Client: The target is a PIN domain-containing protein from Halobacteria: MSRYTADGVAMARYLIDRLPPAVDELFERAEQGIDVIEAPTVTVSEAIWTTVNKKEIAGVTVDTTPNAVLRGLVNDGPVQIAPADEQDLAVAGSLIDHYTLHDALLIANHRVRGTEAVITKDEAFASEATVWR

The starting antibody Fv is: VH: EVQLQESGPSLVKPSQTLSLTCSVTGDAATVKLVSWIRKFPGNKLEYMGYINNKVGIAYHPSLKSRISITRDTSKNQHYLQLSSVTTEDTATYYCANVKLGYWGEGTLVTVSA VL: DIVLTQSPATLSVTPGDSVSLSCRASQSIRDYLHWYQQKSHESPRLLIKYATQSVSGIPSRFSGSGSGTDFTLSINSVETEDFGMYFCQQDYEQPFTFGGGTKLEIK

In silico complex, binder last:
Amino acid sequence: MSRYTADGVAMARYLIDRLPPAVDELFERAEQGIDVIEAPTVTVSEAIWTTVNKKEIAGVTVDTTPNAVLRGLVNDGPVQIAPADEQDLAVAGSLIDHYTLHDALLIANHRVRGTEAVITKDEAFASEATVWR
Amino acid sequence: EVQLQESGPSLVKPSQTLSLTCSVTGDAATVKLVSWIRKFPGNKLEYMGYINNKVGIAYHPSLKSRISITRDTSKNQHYLQLSSVTTEDTATYYCANVKLGYWGEGTLVTVSA
Amino acid sequence: DIVLTQSPATLSVTPGDSVSLSCRASQSIRDYLHWYQQKSHESPRLLIKYATQSVSGIPSRFSGSGSGTDFTLSINSVETEDFGMYFCQQDYEQPFTFGGGTKLEIK
């Protein structure tokens, strides 16, 4: 059982079926309970905001509500919310010189939770194990 | 163990709306995305668009102004509507889950006065 | 739009021959290239996904190779049931597109 931390772009891409094949397989395995996909509250919130406020993502039309997004990701989907705690905040604080607040919180959650990799399109995370294939 | 089947009229007049239904049977829960694809006379295939079981709907840009793809989860049905048809819309229409490799039998729709 | 150019348009062979069908993309699509077979009066059947990956239930005589812009479907020892149309398809970016097809016919 492998555990991964998802960013907001990955979750938005999941919702519209525009994931790369290796990442798509990770989400399928998580739907089957074979692997685990976690996300901190901040990246889930970003996914909700993006899919509700952008009418088109990667050429795909999105017309939805916050509750439908949350249901698709969590209640009926494979994402487990991993809320940040004080330990996450301490680690994120050590990262703010190099990352935006949102990215620092994502990386901190990944490190504190001990997930194998961050599922992200962003190459700026070169110091972290990442998956986008 | 999944079957997809298209249904609807085989003849549509120009300027009318073409409406087709895709019925999914068998392990319908495994079908998380339905695509609409048409094959023109002369064996040219066109990917018209898709709808998934989450929040995504995609349309071919040349069809975007006159295509609608919808679904009814309770009936395991998906719908294609193509408005303002012309004779150039004459084709065999398929619904498919291309990822799993399941295709309907196809239905020929002729647009003729 | 990404154009997929298939060649040859028609390939006439004797059963038992080994053949290769070409698909070329107008820009790199990495490995987002899929191969379909459509026999007369049948629906398309997925043969190869992501350029090289096998599909359950497809005979091993079908194989795919290539990446980027140049792709090949190989059929080792063509059987009589293999005659029909072959299409490549890309889902790298919208609009998703098909090639014009190659007809595999008996010589």

Consultant: Every structure discussed here, and every gain, loss or lack of change in binding, is computed rather than measured.

Client: With each chain numbered sequentially, round one changes H:leucine 33 to glutamine and L:tyrosine 92 to glutamate. H: and L: mark the heavy and light chains; target residues have no prefix. What happens?

Consultant: H:Leu33 rests against Asp17, and the L:Tyr92 backbone hydrogen-bonds to Arg18. Predicted binding is stronger with the replacements, so both enter the parent sequence, the best design so far. H:Gln33 hydrogen-bonds to Asp17, H:Lys54 gains a salt bridge to it, and L:Glu92 keeps the backbone bond. Polar partners plausibly suit Asp17, though neither replacement is tested alone.

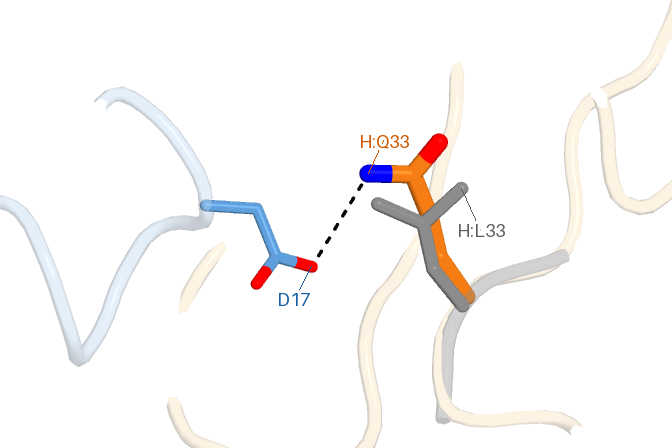
H:leucine 33 to glutamine is shown beside Asp17, with the old side chain gray, the new one orange and the target blue. These views use one predicted model apiece and draw its polar contacts as dashes; the text follows the consensus of the predictions, so the two can differ.

Client: Round two changes H:valine 55 to asparagine and H:alanine 58 to valine. How does it fare?

Consultant: H:Val55 shares a backbone hydrogen bond with Leu15 and nestles against Leu15, Val62 and Thr64; H:Ala58 touches Val60. Predicted affinity falls sharply. The binder shifts, H:Asn55 has no lasting contact, and H:Ile57 loses its backbone bond to Thr61, while H:Val58 still meets Val60. Asparagine is probably too polar for this largely hydrophobic patch.

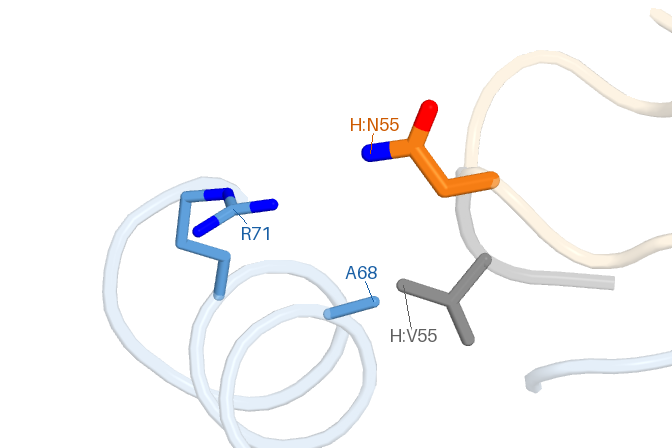
H:valine 55 to asparagine appears near Ala68 and Arg71, with the old binder overlaid on the new pose.

Client: What about round three: H:alanine 58 to arginine, L:tyrosine 50 to glycine and L:aspartate 91 to glutamate?

Consultant: The originals contact Val60, Pro21 and, through the backbone, Arg18, respectively. The calculation strongly disfavors this set. Both replaced light-chain residues disengage, and L:Glu92 and L:Phe96 lose Arg18. H:Arg58 brings its positive charge close to Arg18, so repulsion may contribute.

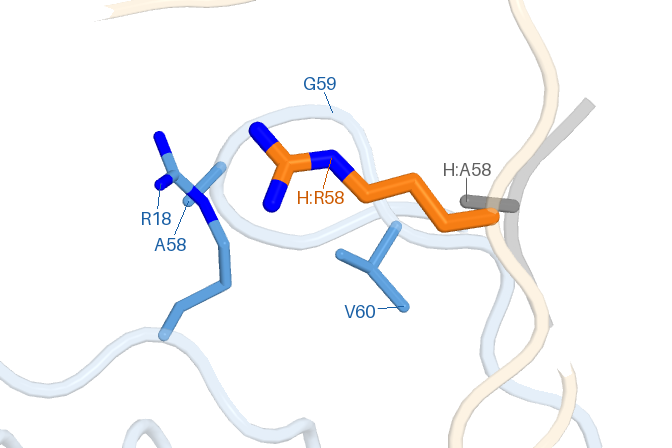
H:alanine 58 to arginine is shown with the target's Arg18, Ala58, Gly59 and Val60.

Client: And round four, H:glutamine 33 to phenylalanine with H:glycine 56 to serine?

Consultant: H:Gln33 hydrogen-bonds to Asp17, while H:Gly56 only grazes Leu15, Ile16, Val60 and Thr61. The variant is predicted to bind much worse. H:Phe33 merely brushes Asp17, H:Ser56 presses against Ile16, and H:Val55 loses its backbone bond. Phenylalanine cannot supply glutamine's hydrogen bond, and serine may crowd the loop.

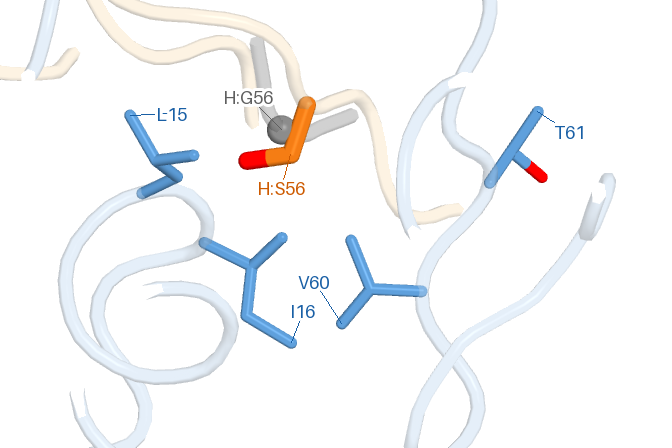
H:glycine 56 to serine is drawn among Leu15, Ile16, Val60 and Thr61.

Client: Round five changes H:asparagine 52 to leucine and H:glycine 56 to methionine. What follows?

Consultant: H:Asn52 hydrogen-bonds to Asp17 and the Leu15 backbone, and H:Gly56 skims the surface nearby. Predicted binding is far weaker. No reliable bound arrangement emerges, so contacts cannot explain the result.

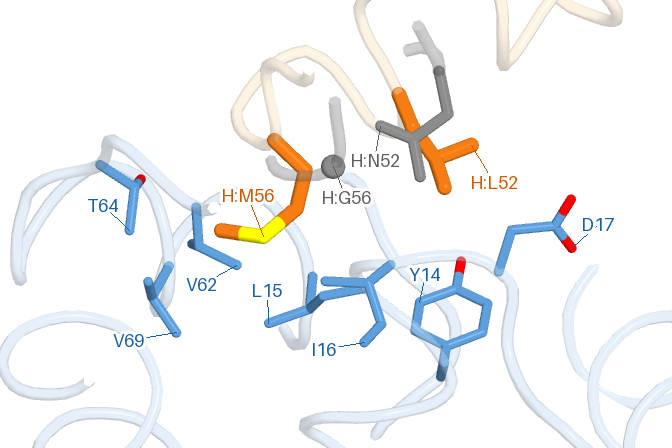
H:asparagine 52 to leucine and H:glycine 56 to methionine appear with Leu15, Ile16 and Asp17.

Client: How does round six go, with H:valine 55 to leucine, L:tyrosine 50 to isoleucine and L:glutamate 92 to tryptophan?

Consultant: These positions meet the Leu15 patch, Pro21 and Arg18, respectively. Predicted affinity falls. Most contacts survive, but H:Leu55 misses Val62 and H:Lys54 loses its Asp17 salt bridge. Those losses may matter, without singling out any replacement.

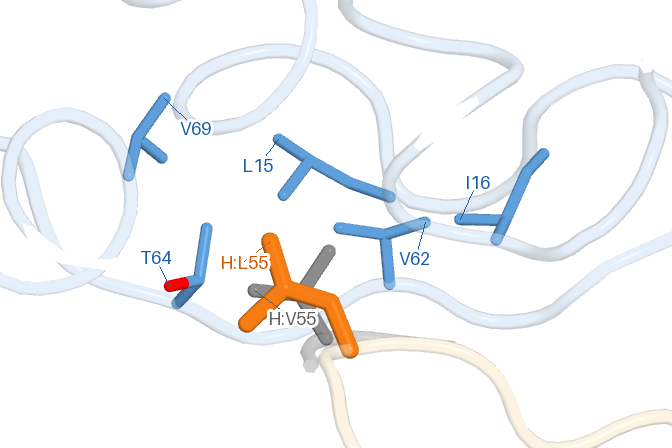
H:valine 55 to leucine is shown with Leu15, Val62, Thr64 and Val69.

Client: Round seven combines H:valine 55 to leucine, L:glutamine 94 to glutamate and L:phenylalanine 96 to leucine. What is the result?

Consultant: H:Val55 occupies the Leu15 patch, L:Gln94 touches Gly59, and L:Phe96 lies against Arg18. This combination is disfavored by the calculation. L:Glu94 forms a salt bridge with Arg18, but L:Leu96 loses contact. H:Leu55 trades Val62 for Val69, H:Lys99 trades Glu28 for Asp17, and H:Asn52 and H:Lys54 lose their bonds to Asp17. The new charge pairs apparently cannot offset the losses.

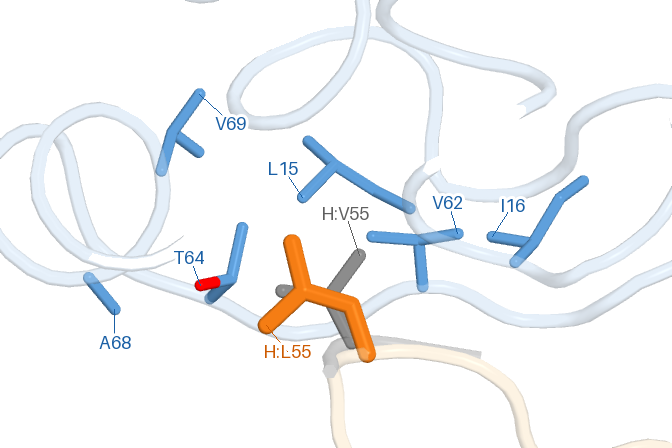
H:valine 55 to leucine is drawn with Leu15, Thr64, Ala68 and Val69.

Client: What of round eight: H:glutamine 33 to tyrosine, H:tyrosine 50 to glycine and L:tyrosine 50 to alanine?

Consultant: H:Gln33 bonds to Asp17, H:Tyr50 hydrogen-bonds to the Ile16 backbone and touches Val60, and L:Tyr50 leans on Pro21. Predicted affinity falls steeply. The binder cannot be placed reliably, so it is only a guess that removing two aromatic rings leaves gaps.

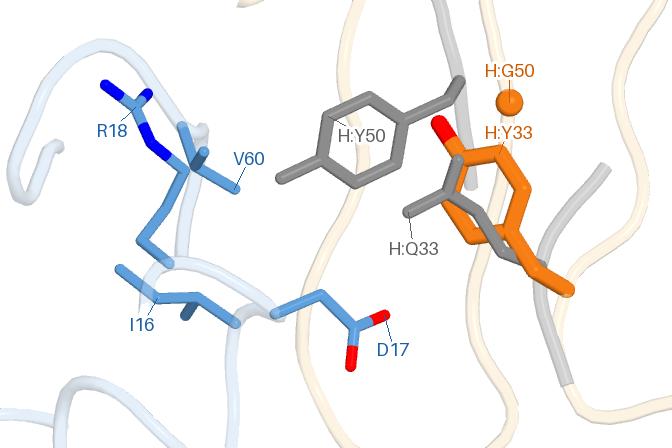
H:tyrosine 50 to glycine and H:glutamine 33 to tyrosine appear with Ile16, Asp17, Arg18 and Val60.

Client: And round nine, H:tyrosine 50 to leucine with H:glycine 56 to threonine?

Consultant: The tyrosine engages Ile16 and Val60, which the glycine only brushes. The pair is predicted to bind far worse. H:Leu50 loses contact. H:Thr56 touches Val60 and bonds to the Leu15 backbone, while H:Val55 loses its own bond there. Leucine lacks tyrosine's reach and hydroxyl, and threonine may distort the loop.

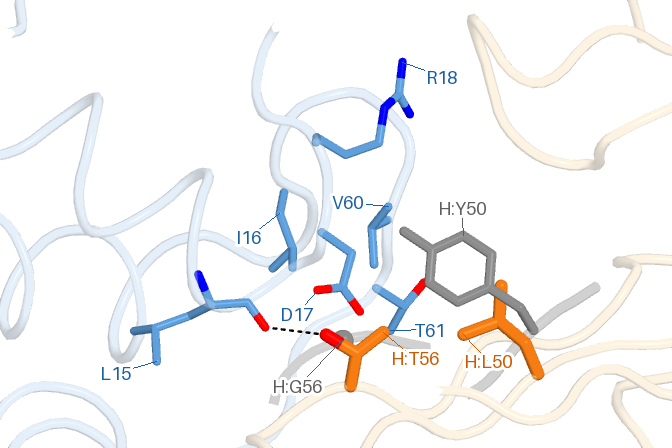
H:glycine 56 to threonine and H:tyrosine 50 to leucine are shown with Leu15, Ile16 and Val60.

Client: Round ten changes H:lysine 32 to tyrosine, H:glutamine 33 to lysine and H:asparagine 52 to lysine. How does it compare?

Consultant: H:Lys32 forms a salt bridge with Glu31, and the other two hydrogen-bond to Asp17. Predicted binding is weaker. Both new lysines pair with Asp17, but the binder shifts, H:Tyr32 touches Glu31 without a charge pair, and H:Lys54 leaves Tyr14, Leu15 and Asp17. The added lysines may displace the existing one.

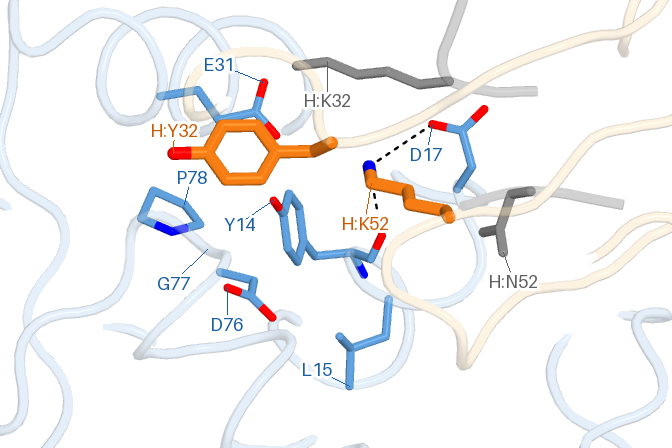
H:asparagine 52 to lysine and H:lysine 32 to tyrosine are drawn with Tyr14, Asp17, Glu31 and Asp76.

Client: What happens in round eleven, with H:tyrosine 50 to asparagine, H:asparagine 52 to tyrosine and H:alanine 58 to arginine?

Consultant: Together the originals contact Leu15, Ile16, Asp17 and Val60. The calculation heavily disfavors the variant, and offers no dependable complex to show why. The parent sequence is still round one's.

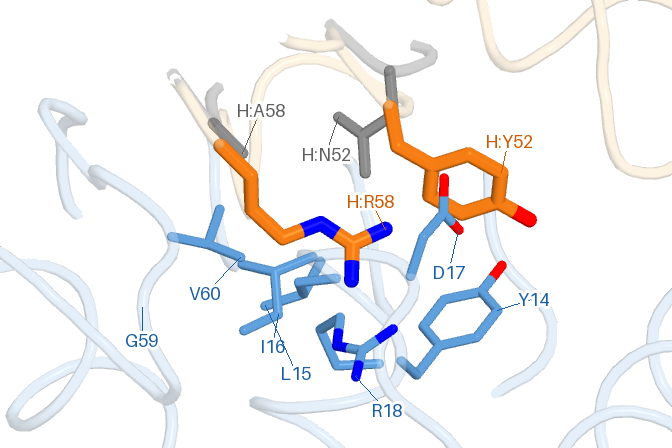
H:asparagine 52 to tyrosine and H:alanine 58 to arginine are overlaid on the earlier pose near Asp17, Arg18 and Val60.

Client: Round twelve changes H:asparagine 52 to alanine, H:valine 55 to leucine and H:isoleucine 57 to threonine. What follows?

Consultant: H:Asn52 bonds to Leu15 and Asp17, while H:Val55 and H:Ile57 pair backbones with Leu15 and Thr61. Predicted affinity rises, and all three join the parent sequence. H:Ala52 tucks against Ile16 and Asp17, both backbone pairings persist, and H:Leu55 retains Val62. The H:Asn53 backbone now bonds to Asp17, and H:Lys54 swaps its salt bridge for a hydrogen bond to the Asp76 backbone. Alanine's small size may let the loop settle. H:Leu55 also appears in two disfavored variants, so its contribution is unclear.

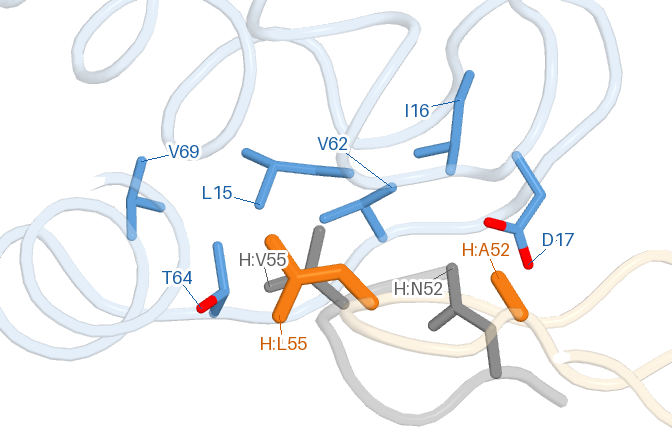
H:valine 55 to leucine and H:asparagine 52 to alanine appear with Leu15, Ile16, Asp17 and Val62.

Client: And round thirteen, H:threonine 30 to arginine with H:valine 31 to lysine?

Consultant: Neither original touches the target consistently. The variant is predicted to bind better and becomes the parent sequence. H:Arg30 forms a salt bridge with Glu28, and H:Lys31 with Glu28 and Glu31. Long, positive side chains likely help by reaching this acidic helix.

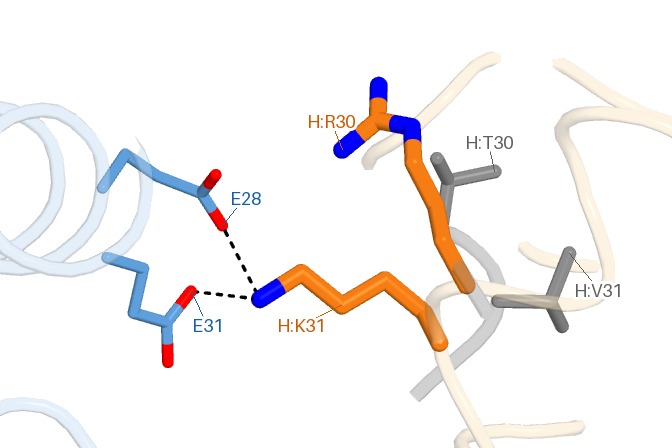
H:valine 31 to lysine and H:threonine 30 to arginine appear with Glu28 and Glu31, the old binder overlaid on the new pose.

Client: Round fourteen changes H:threonine 57 to methionine and H:lysine 99 to serine. How does it fare?

Consultant: H:Thr57 pairs backbones with Thr61, and H:Lys99 forms salt bridges with Asp24 and Glu28. Predicted binding is weaker, so the parent sequence stays. H:Met57 keeps the backbone bond, whereas H:Ser99 loses contact, making the missing salt bridges the likelier cause.

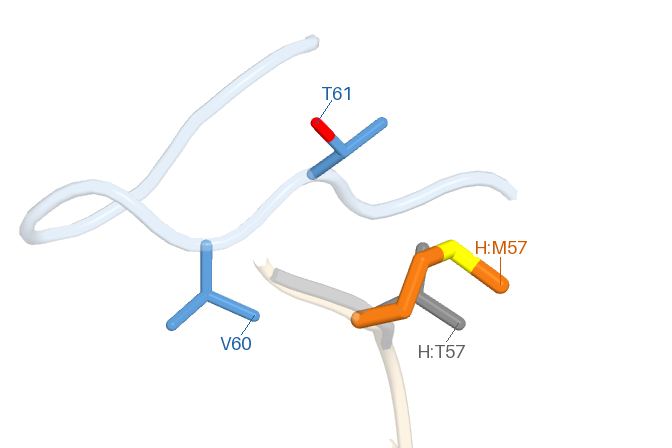
H:threonine 57 to methionine is shown beside Val60 and Thr61.

Client: Which design is best overall?

Consultant: Round thirteen's, which also carries the replacements from rounds one and twelve. It has a confidently modelled interface and is predicted to bind far better than the start: VH: EVQLQESGPSLVKPSQTLSLTCSVTGDAARKKQVSWIRKFPGNKLEYMGYIANKLGTAYHPSLKSRISITRDTSKNQHYLQLSSVTTEDTATYYCANVKLGYWGEGTLVTVSA VL: DIVLTQSPATLSVTPGDSVSLSCRASQSIRDYLHWYQQKSHESPRLLIKYATQSVSGIPSRFSGSGSGTDFTLSINSVETEDFGMYFCQQDEEQPFTFGGGTKLEIK

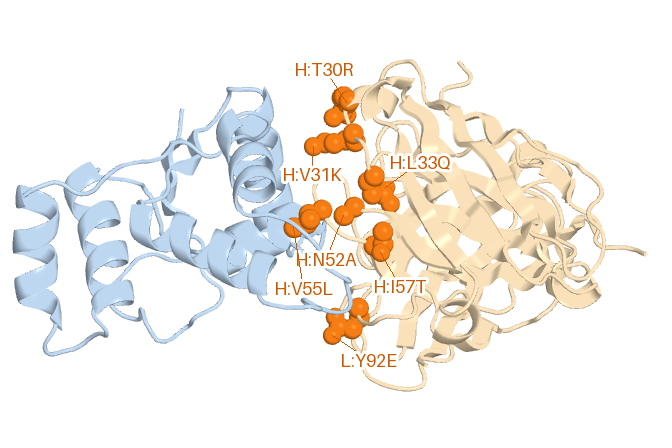
The whole final complex shows the target pale blue, the binder pale orange and side chains that differ from the start as orange spheres.

Client: What does this target want from a binder?

Consultant: The predictions favor long, positive side chains at H:30, H:31 and H:99, facing Asp24, Glu28 and Glu31. They also favor a close-fitting second heavy-chain loop, with tyrosine at H:50, a small residue at H:52, valine or leucine at H:55, and backbone bonds to Leu15 and Thr61. Glutamine at H:33 suits Asp17. On the light chain, favored designs keep aromatic rings at L:50 against Pro21 and L:96 against Arg18, plus backbone bonds from L:91 and L:92 to Arg18.

They argue against a side chain at H:56, a polar residue at H:55, extra bulk or positive charge at H:58, and removal of H:Tyr50 or H:Lys99. Every round combines replacements, so each single-position preference remains an inference.